The target is thiamine monophosphate synthase from Acidobacteriota.

Target sequence: MIRYAISDRSQYPGDEQDRRAALVQQAERLSKAGVDFYQIREKDLGGSELILLLEAVLAAARGVGKMKVLLNGSEEDARAAGADGVHLSSDRAGETITSGLVVSVACHSLEDVRRANANLRHFALFSPIFGKDSQDGVGLDALRSAAEIGEMSVLALGDVNEANAQACLGAGAAGIAGIRMFL

Starting minibinder: SRGVDFDNDEKLAAALRRLLAPLERRAARGDEEAARDGDRIQFFVEILNHDIPIIPNGQTGLRELVDDVQAAL

A model of the two together, with the target as the first chain:
């Protein structure tokens, strides 16, 4: 199965320097462990700080494995740092991305998946499957429908963990994505 | 899908790349279907280049695409 990690430096202790160093260490650990993708999702970071973080993450990941690194951010910043791709939020689903980058997109409905098909996205992150506190998620039946119509890899996101990952694969997901499972 | 080995990712990627040049030349002359087919071929090249598996729906679509492109060229 595909394993797709998503960053959140606020999950790590310490000050800003500690938290950014923790992301670099996470990238090395996940790449060595054979995790396939790592999305840098740090929406309050921009400019040179984001580029420097991304460069350090890329160096760490590539030094020990084959993990690809995607930016939740602009194509311009992804290319400036030498990232492998971009992740698009659902409101950016129609954005033109030039060739050579891996593109993943957030999908919350079957219509979002159809749009991902039409726009030739490489991954659809279908979320939230389970939801944090019970039945807030779209559920496994919706995931099954998304996987059936998807022309790319559909990944399960939203309180996915080792205990429920097999149910997501059984629904037809190509893999799993998350934050906490990869900390 | 003459001369395309769909069971070998490296050979498949090489075969797909060979289709891109003629499609790009036709697209540059205003052939919109060639532009669309070129985009679809590039999508699969990027999938293979990044070691992403082609799912069953994509495998069917890829075989049809290769057949259509080879017939058109």
């Amino acid at each position: 199965m595909i394993r797709y990690a998503i960053s959140d430096r606020s999950q790590y202790p310490g000050d800003e320097q500690d938290r950014r160093a923790a992301l670099v260490q996470q990238a090395e650990r996940l790449s060595k462990a054979g995790v396939d993708f790592y999305q840098i999702r740090e929406k309050d970071l921009g400019g040179s700080e984001l580029i420097l973080l991304l460069e350090a993450v890329l160096a760490a990941a590539r030094g020990v494995g084959k993990m690809k690194v995607l930016l939740n951010g602009s194509e311009e910043d992804a290319r400036a740092a030498g990232a492998d791709g971009v992740h698009l939020s659902s409101d950016r689903a129609g954005e033109t991305i030039t060739s050579g980058l891996v593109v993943s997109v957030a999908c919350h409905s079957l219509e979002d998946v159809r749009r991902a098909n039409a726009n030739l996205r490489h991954f659809a992150l279908f979320s939230p499957i389970f939801g944090k506190d019970s039945q807030d998620g779209v559920g496994l039946d919706a995931l099954r429908s998304a996987a059936e119509i998807g022309e790319m890899s559909v990944l399960a996101l939203g309180d996915v963990n080792e205990a429920n990952a097999q149910a997501c694969l059984g629904a037809g997901a190509a893999g799993i994505a998350g934050i906490r499972m990869f900390l | 899908s003459r001369g395309v080995d769909f069971d070998n990712d490296e050979k498949l990627a090489a075969a797909l790349r060979r289709l891109l040049a003629p499609l790009e030349r036709r697209a540059a002359r205003g052939d919109e279907e060639a532009a669309r087919d070129g985009d679809r071929i590039q999508f699969f090249v990027e999938i293979l280049n990044h070691d992403i598996p082609i799912i069953p729906n994509g495998q069917t679509g890829l075989r049809e695409l290769v057949d259509d492109v080879q017939a058109a060229l």

Every structure and every change in binding here is a prediction, not a measurement.

The first mutant combines F43M, in the binder's second helix, with P53V, in the following loop. Phe43 rests against target Leu120 and His122, and Pro53 against target Ile2. Judged against the starting design, our initial template, the mutant's predicted hold is far looser. No reliable pose emerges, so we cannot tell whether the lost aromatic ring or the lost proline is responsible.

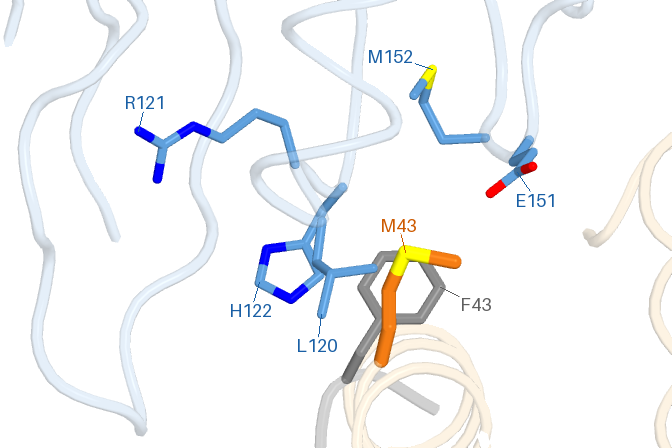
F43M, with the old side chain in gray, the new in orange, and target residues, including Leu120 and His122, in blue. These views use one predicted model apiece and draw its polar contacts as dashes; the text counts only contacts that most of the models share.

N57R replaces an asparagine in the third helix that hydrogen-bonds to the target backbone at Glu148 and Gly150. Upon this substitution, the complex is predicted to form about as readily, and the template stays. Arginine bonds to the backbone of target Glu148 and Ile149 and makes a salt bridge with Glu151, but binder Glu46 loses contacts, perhaps offsetting the gain.

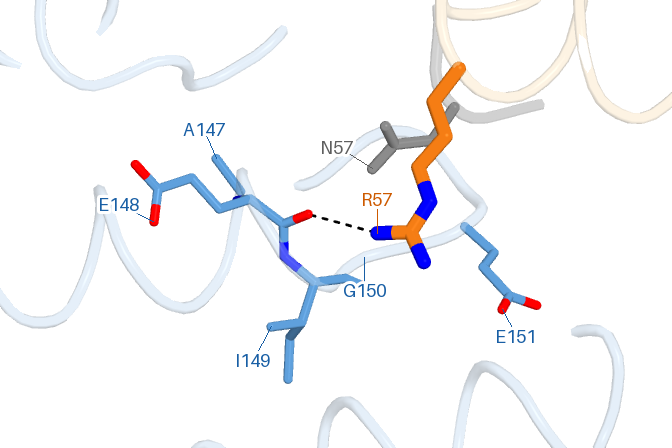
N57R beside target Glu148, Ile149, Gly150 and Glu151.

D39F and N57W change second-helix Asp39, which only grazes target Leu120, and the same backbone-bonding Asn57. Predicted binding strength seems far lower than for the template. The binder cannot be placed with confidence; either new aromatic group might be too bulky.

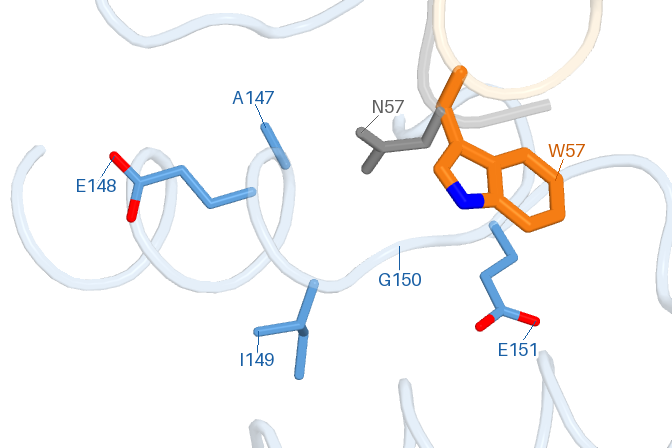
N57W with the target stretch from Ala147 to Glu151.

Q42M and E46W both lie in the second helix. Gln42 and Glu46 touch target Ser99, and Glu46 also hydrogen-bonds to the target's His122 and Gly100 backbone. In terms of predicted binding, this is a large step backward, with no dependable pose. Losing the glutamate's hydrogen bonds is a plausible cause, though the two substitutions cannot be separated.

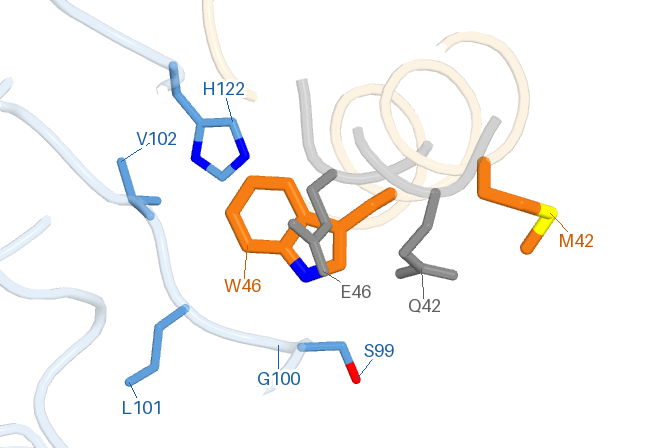
Q42M and E46W near target Ser99, Gly100 and His122.

H50N alters a second-helix histidine that leans on target Val102. By the model's reckoning, the mutant is a stronger binder, and it becomes the template. Asn50 keeps that contact and adds target Lys68, although binder Glu46 leaves target Ser99. A small, neutral amide may sit more comfortably beside the lysine than an imidazole ring does.

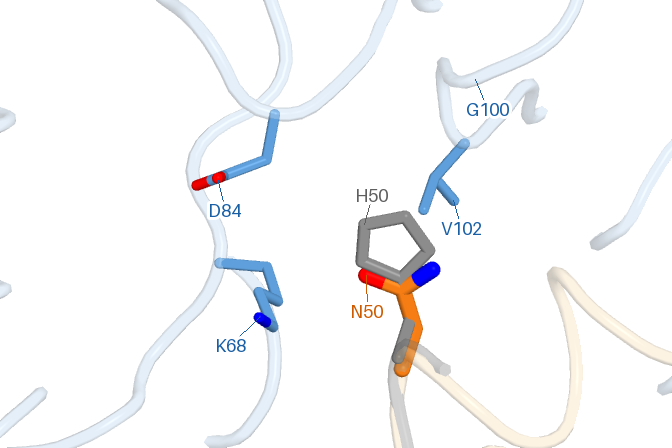
H50N with target Lys68 and Val102.

D39A and I47L change the aspartate at the fringe of target Leu120 and a second-helix isoleucine lying against target His122. Introduce both and you get an improvement in predicted binding, so both enter the template. The contact partners are unchanged and do not explain it. Alanine and leucine both favor helices more than the residues they replace, so either might steady the binding helix.

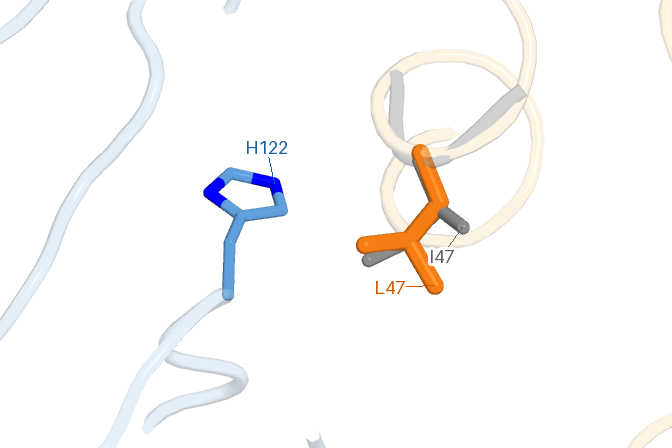
I47L next to target His122.

L47Y and I52W enlarge Leu47, which touches target His122, and Ile52, a loop residue nestled among target Phe37, Val102 and Phe123. Judged against the template, the modelled hold is much looser. Tyr47 hydrogen-bonds to the target backbone at His122 and Ser153, and Trp52 keeps the hydrophobic partners, but binder Glu46 loses its bond to target Gly100. The added bulk may displace the helix.

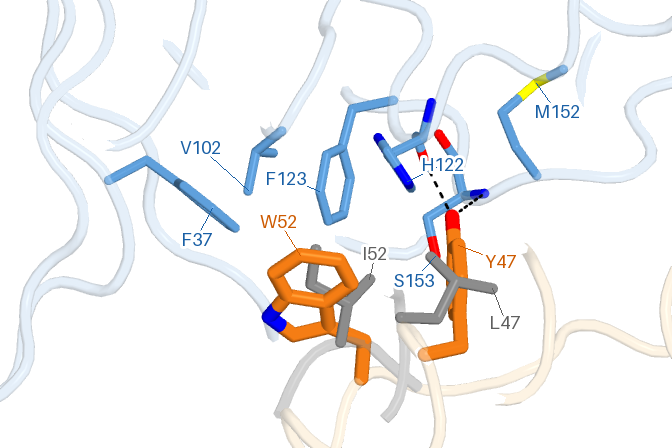
L47Y and I52W among target Phe37, Val102, His122, Phe123 and Ser153.

F43N puts an amide where the binder's phenyl ring meets target Leu120 and His122. With this substitution, the modelled complex forms less readily than the template's. Asn43 still touches the leucine and hydrogen-bonds to its backbone and to the histidine. Those bonds apparently do not repay the lost nonpolar surface, perhaps because an amide must shed water to make them.

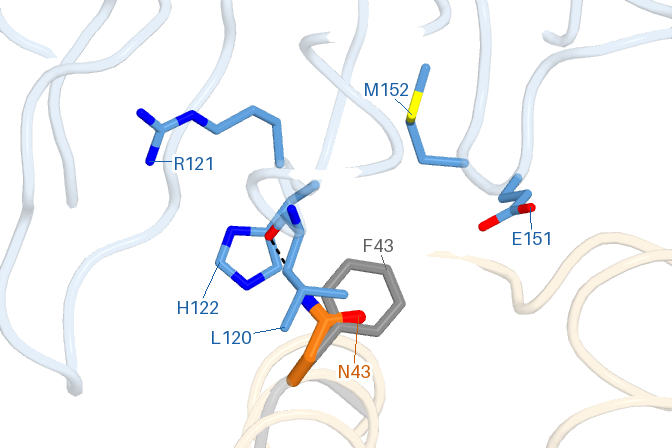
F43N facing target Leu120, Arg121 and His122.

Next is L47Y alone, replacing the leucine against target His122. Computed binding strength appears far below the template's. Tyr47 touches that histidine and bonds to its backbone, while binder Pro53 comes away from target Ile2. Tyrosine is thus costly even without I52W, probably because the site has little room for a ring.

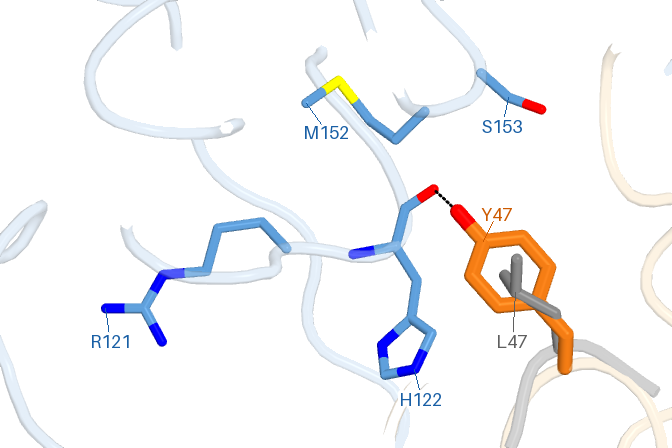
L47Y near target Arg121, His122, Met152 and Ser153.

L47H and N50W change the same leucine and the asparagine that contacts target Lys68 and Val102. For predicted binding, the pair is a major step backward from the template. There is no trustworthy pose to inspect, but rings on successive helical turns could crowd the interface.

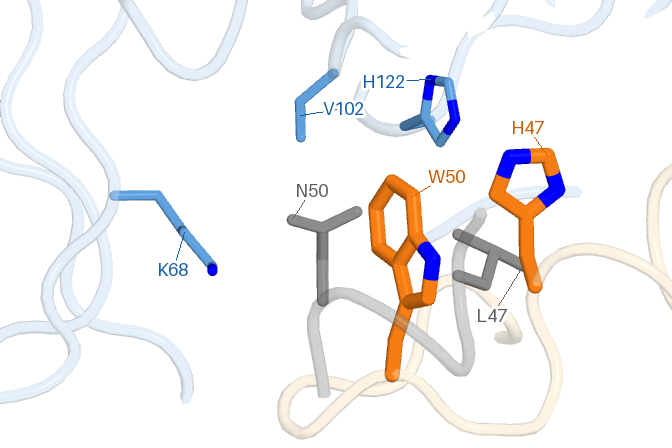
L47H and N50W with target Lys68, Val102 and His122.

E46D shortens the glutamate bonded to target Gly100 and His122, while P53S replaces the proline on target Ile2. The model rates this mutant a weaker binder than the template. Asp46 keeps the histidine bond but not the backbone one, and Ser53 leaves the isoleucine, merely brushing target Ser153. Shorter reach or lost loop packing could each contribute.

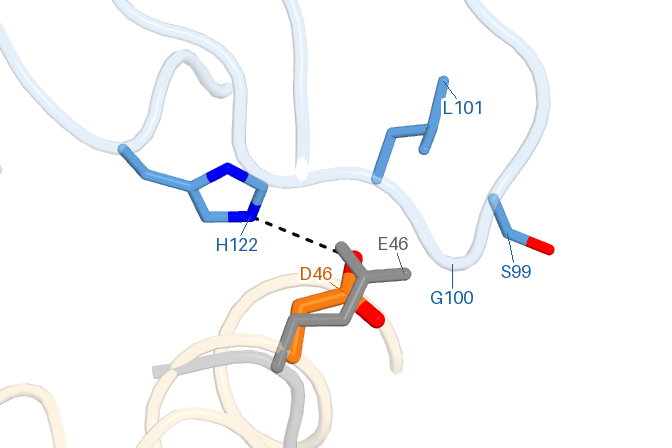
E46D beside target Gly100 and His122.

R40L and P53R replace second-helix Arg40, which lies along target Leu120, and again the proline on target Ile2. Make both substitutions and predicted binding declines steeply from the template's. Leu40 keeps its partner, but Arg53 does not, and the binder shifts, shedding contacts with target Ser99, Lys68 and Gly150. The proline may help set the loop's shape, though R40L could share the blame.

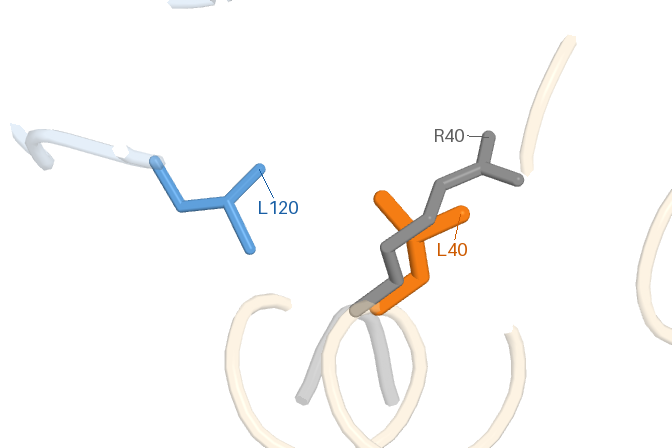
R40L alongside target Leu120.

F43V shrinks the side chain on target Leu120 and His122, and I52F enlarges the one among target Phe37, Val102 and Phe123. Compared with the template, the expected grip is far looser. Val43 no longer reaches target His122, and Phe52 trades target Val102 for Lys68. Both sites stay hydrophobic, which suggests that shape matters at one or both.

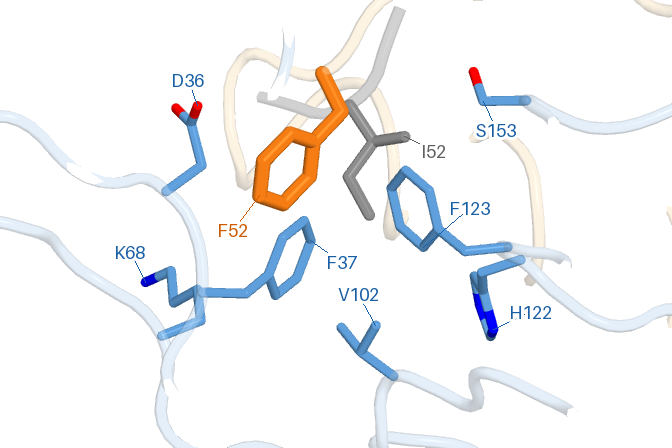
I52F amid target Phe37, Lys68, Val102 and Phe123.

N57R now comes with its third-helix neighbor G58A. Asn57 bonds to the backbone of target Glu148 and Gly150, while Gly58 scarcely meets target Glu151. Upon these substitutions, the complex is predicted to form more readily, and both join the template. Arg57 bonds to the target's Glu148 backbone and lies against Ile149; Ala58 remains marginal. Alanine may stiffen the helix, but N57R alone was tried on an earlier template, so the credit cannot be assigned.

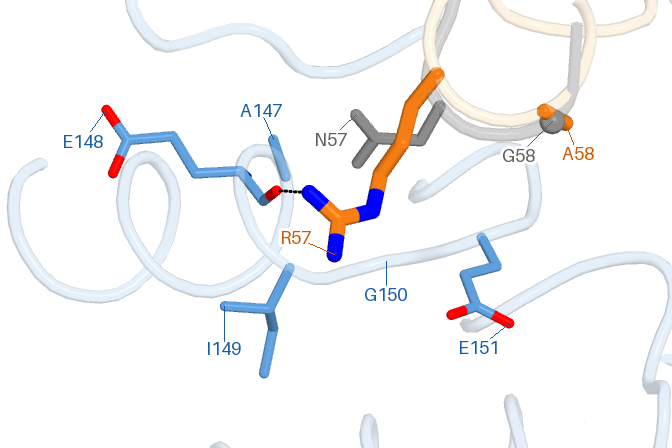
N57R and G58A by target Glu148, Ile149 and Glu151.

A39V changes the alanine skimming target Leu120, and I52M the isoleucine among target Phe37, Val102 and Phe123. Modelled binding strength looks much lower than for the template. Met52 retains those partners and adds target His122, while binder Arg40 loses target Leu120. That hardly explains so large a drop; methionine's flexibility or valine's poorer helix propensity might.

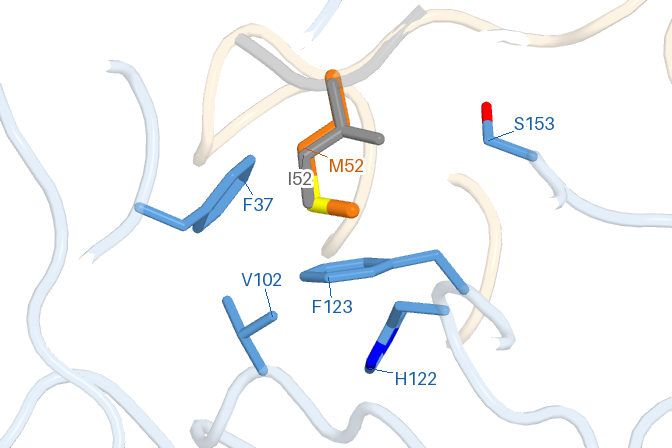
I52M with target Phe37, Val102, His122 and Phe123.

E46D and L47F alter neighbors that both touch target His122, the glutamate also bonding to it and to target Gly100. In computed binding, this is a long step back from the template. Asp46 now keeps the backbone bond and loses the histidine. Phe47 stays on the histidine, but binder Arg40 and Pro53 lose their packing, again consistent with a ring fitting poorly at 47.

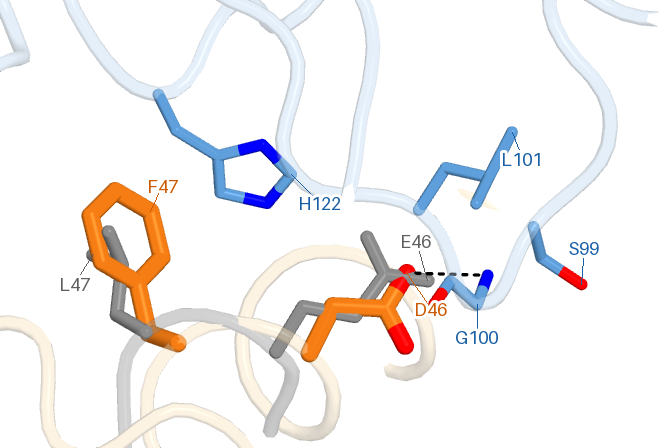
E46D and L47F near target Gly100 and His122.

I55E replaces a loop isoleucine resting on target Glu151 and Met152, and R57P the arginine engaging target Glu148 and Ile149. By the model's estimate, the mutant binds far more weakly than the template, and its placement is uncertain. A carboxylate could be repelled by the target's glutamates, and proline could distort the binder's backbone.

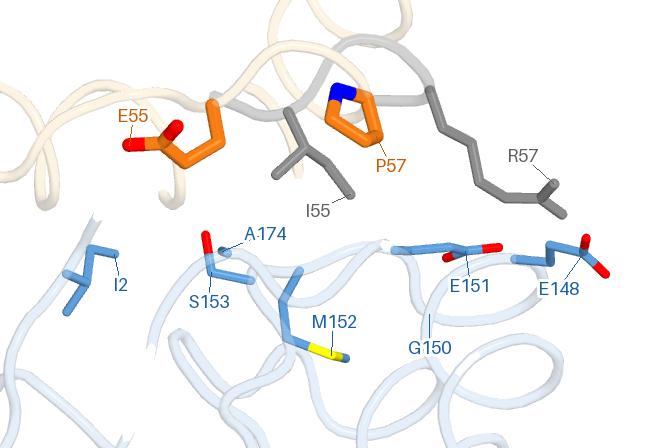
I55E and R57P with target Glu148, Glu151 and Met152.

R57M swaps that arginine, with its bond to the target's Glu148 backbone, for an uncharged chain. Introduce it and you get a predicted decline in binding from the template. Met57 touches target Glu148 and Gly150 without a hydrogen bond, and binder Ile55 loses target Met152. A new salt bridge from binder Arg40 to target Glu151 apparently does not compensate.

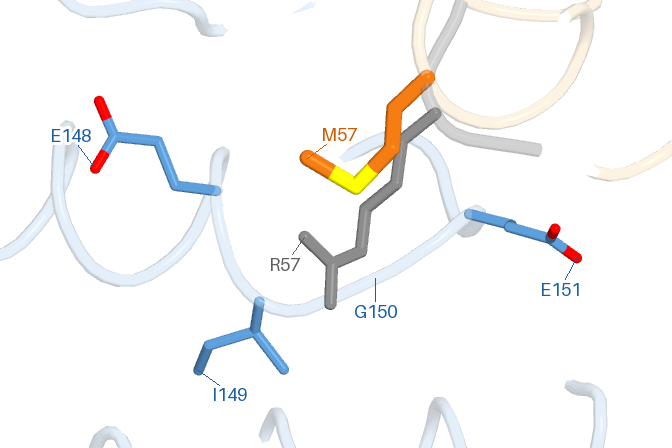
R57M beside target Glu148, Ile149 and Gly150.

The best design overall carries D39A, I47L, H50N, N57R and G58A. It is predicted to bind far better than the starting design, with a confidently modelled interface.

Final sequence: SRGVDFDNDEKLAAALRRLLAPLERRAARGDEEAARDGARIQFFVELLNNDIPIIPRAQTGLRELVDDVQAAL

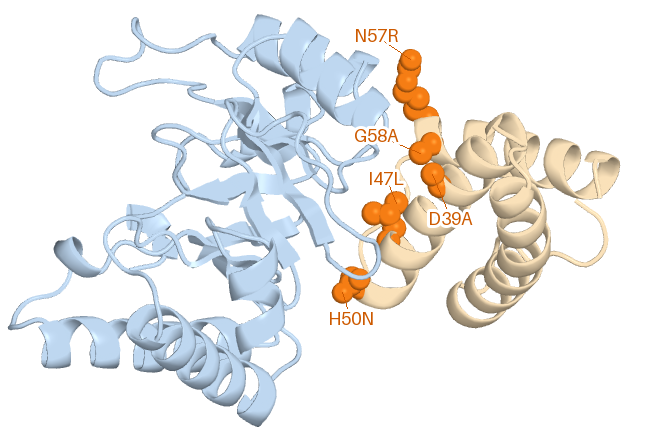
The whole final complex, with the target pale blue, the binder pale orange and side chains that differ from the start as orange spheres.

The predictions favor a binder with closely fitted hydrophobic side chains: Phe43 on target Leu120 and His122, Leu47 on that same histidine, and Ile52 among target Phe37, Val102 and Phe123. They also favor keeping Pro53 on target Ile2, Ile55 on target Glu151 and Met152, Arg40 on target Leu120 and Gln42 on target Ser99, although these, like Ile52 and Glu46, were only changed in pairs.

Around that core, they favor a glutamate at binder position 46, long enough to bond to both target Gly100 and His122, a compact amide at 50, and a hydrogen-bond donor at 57 for the target backbone near Glu148. Alanine appears to suit peripheral positions 39 and 58. They argue against rings at 47, smaller or polar residues at 43 and, less certainly, bulkier or more flexible ones at 52 and an acid at 55. Extra hydrogen bonds bring no predicted benefit here when they come at the expense of existing packing.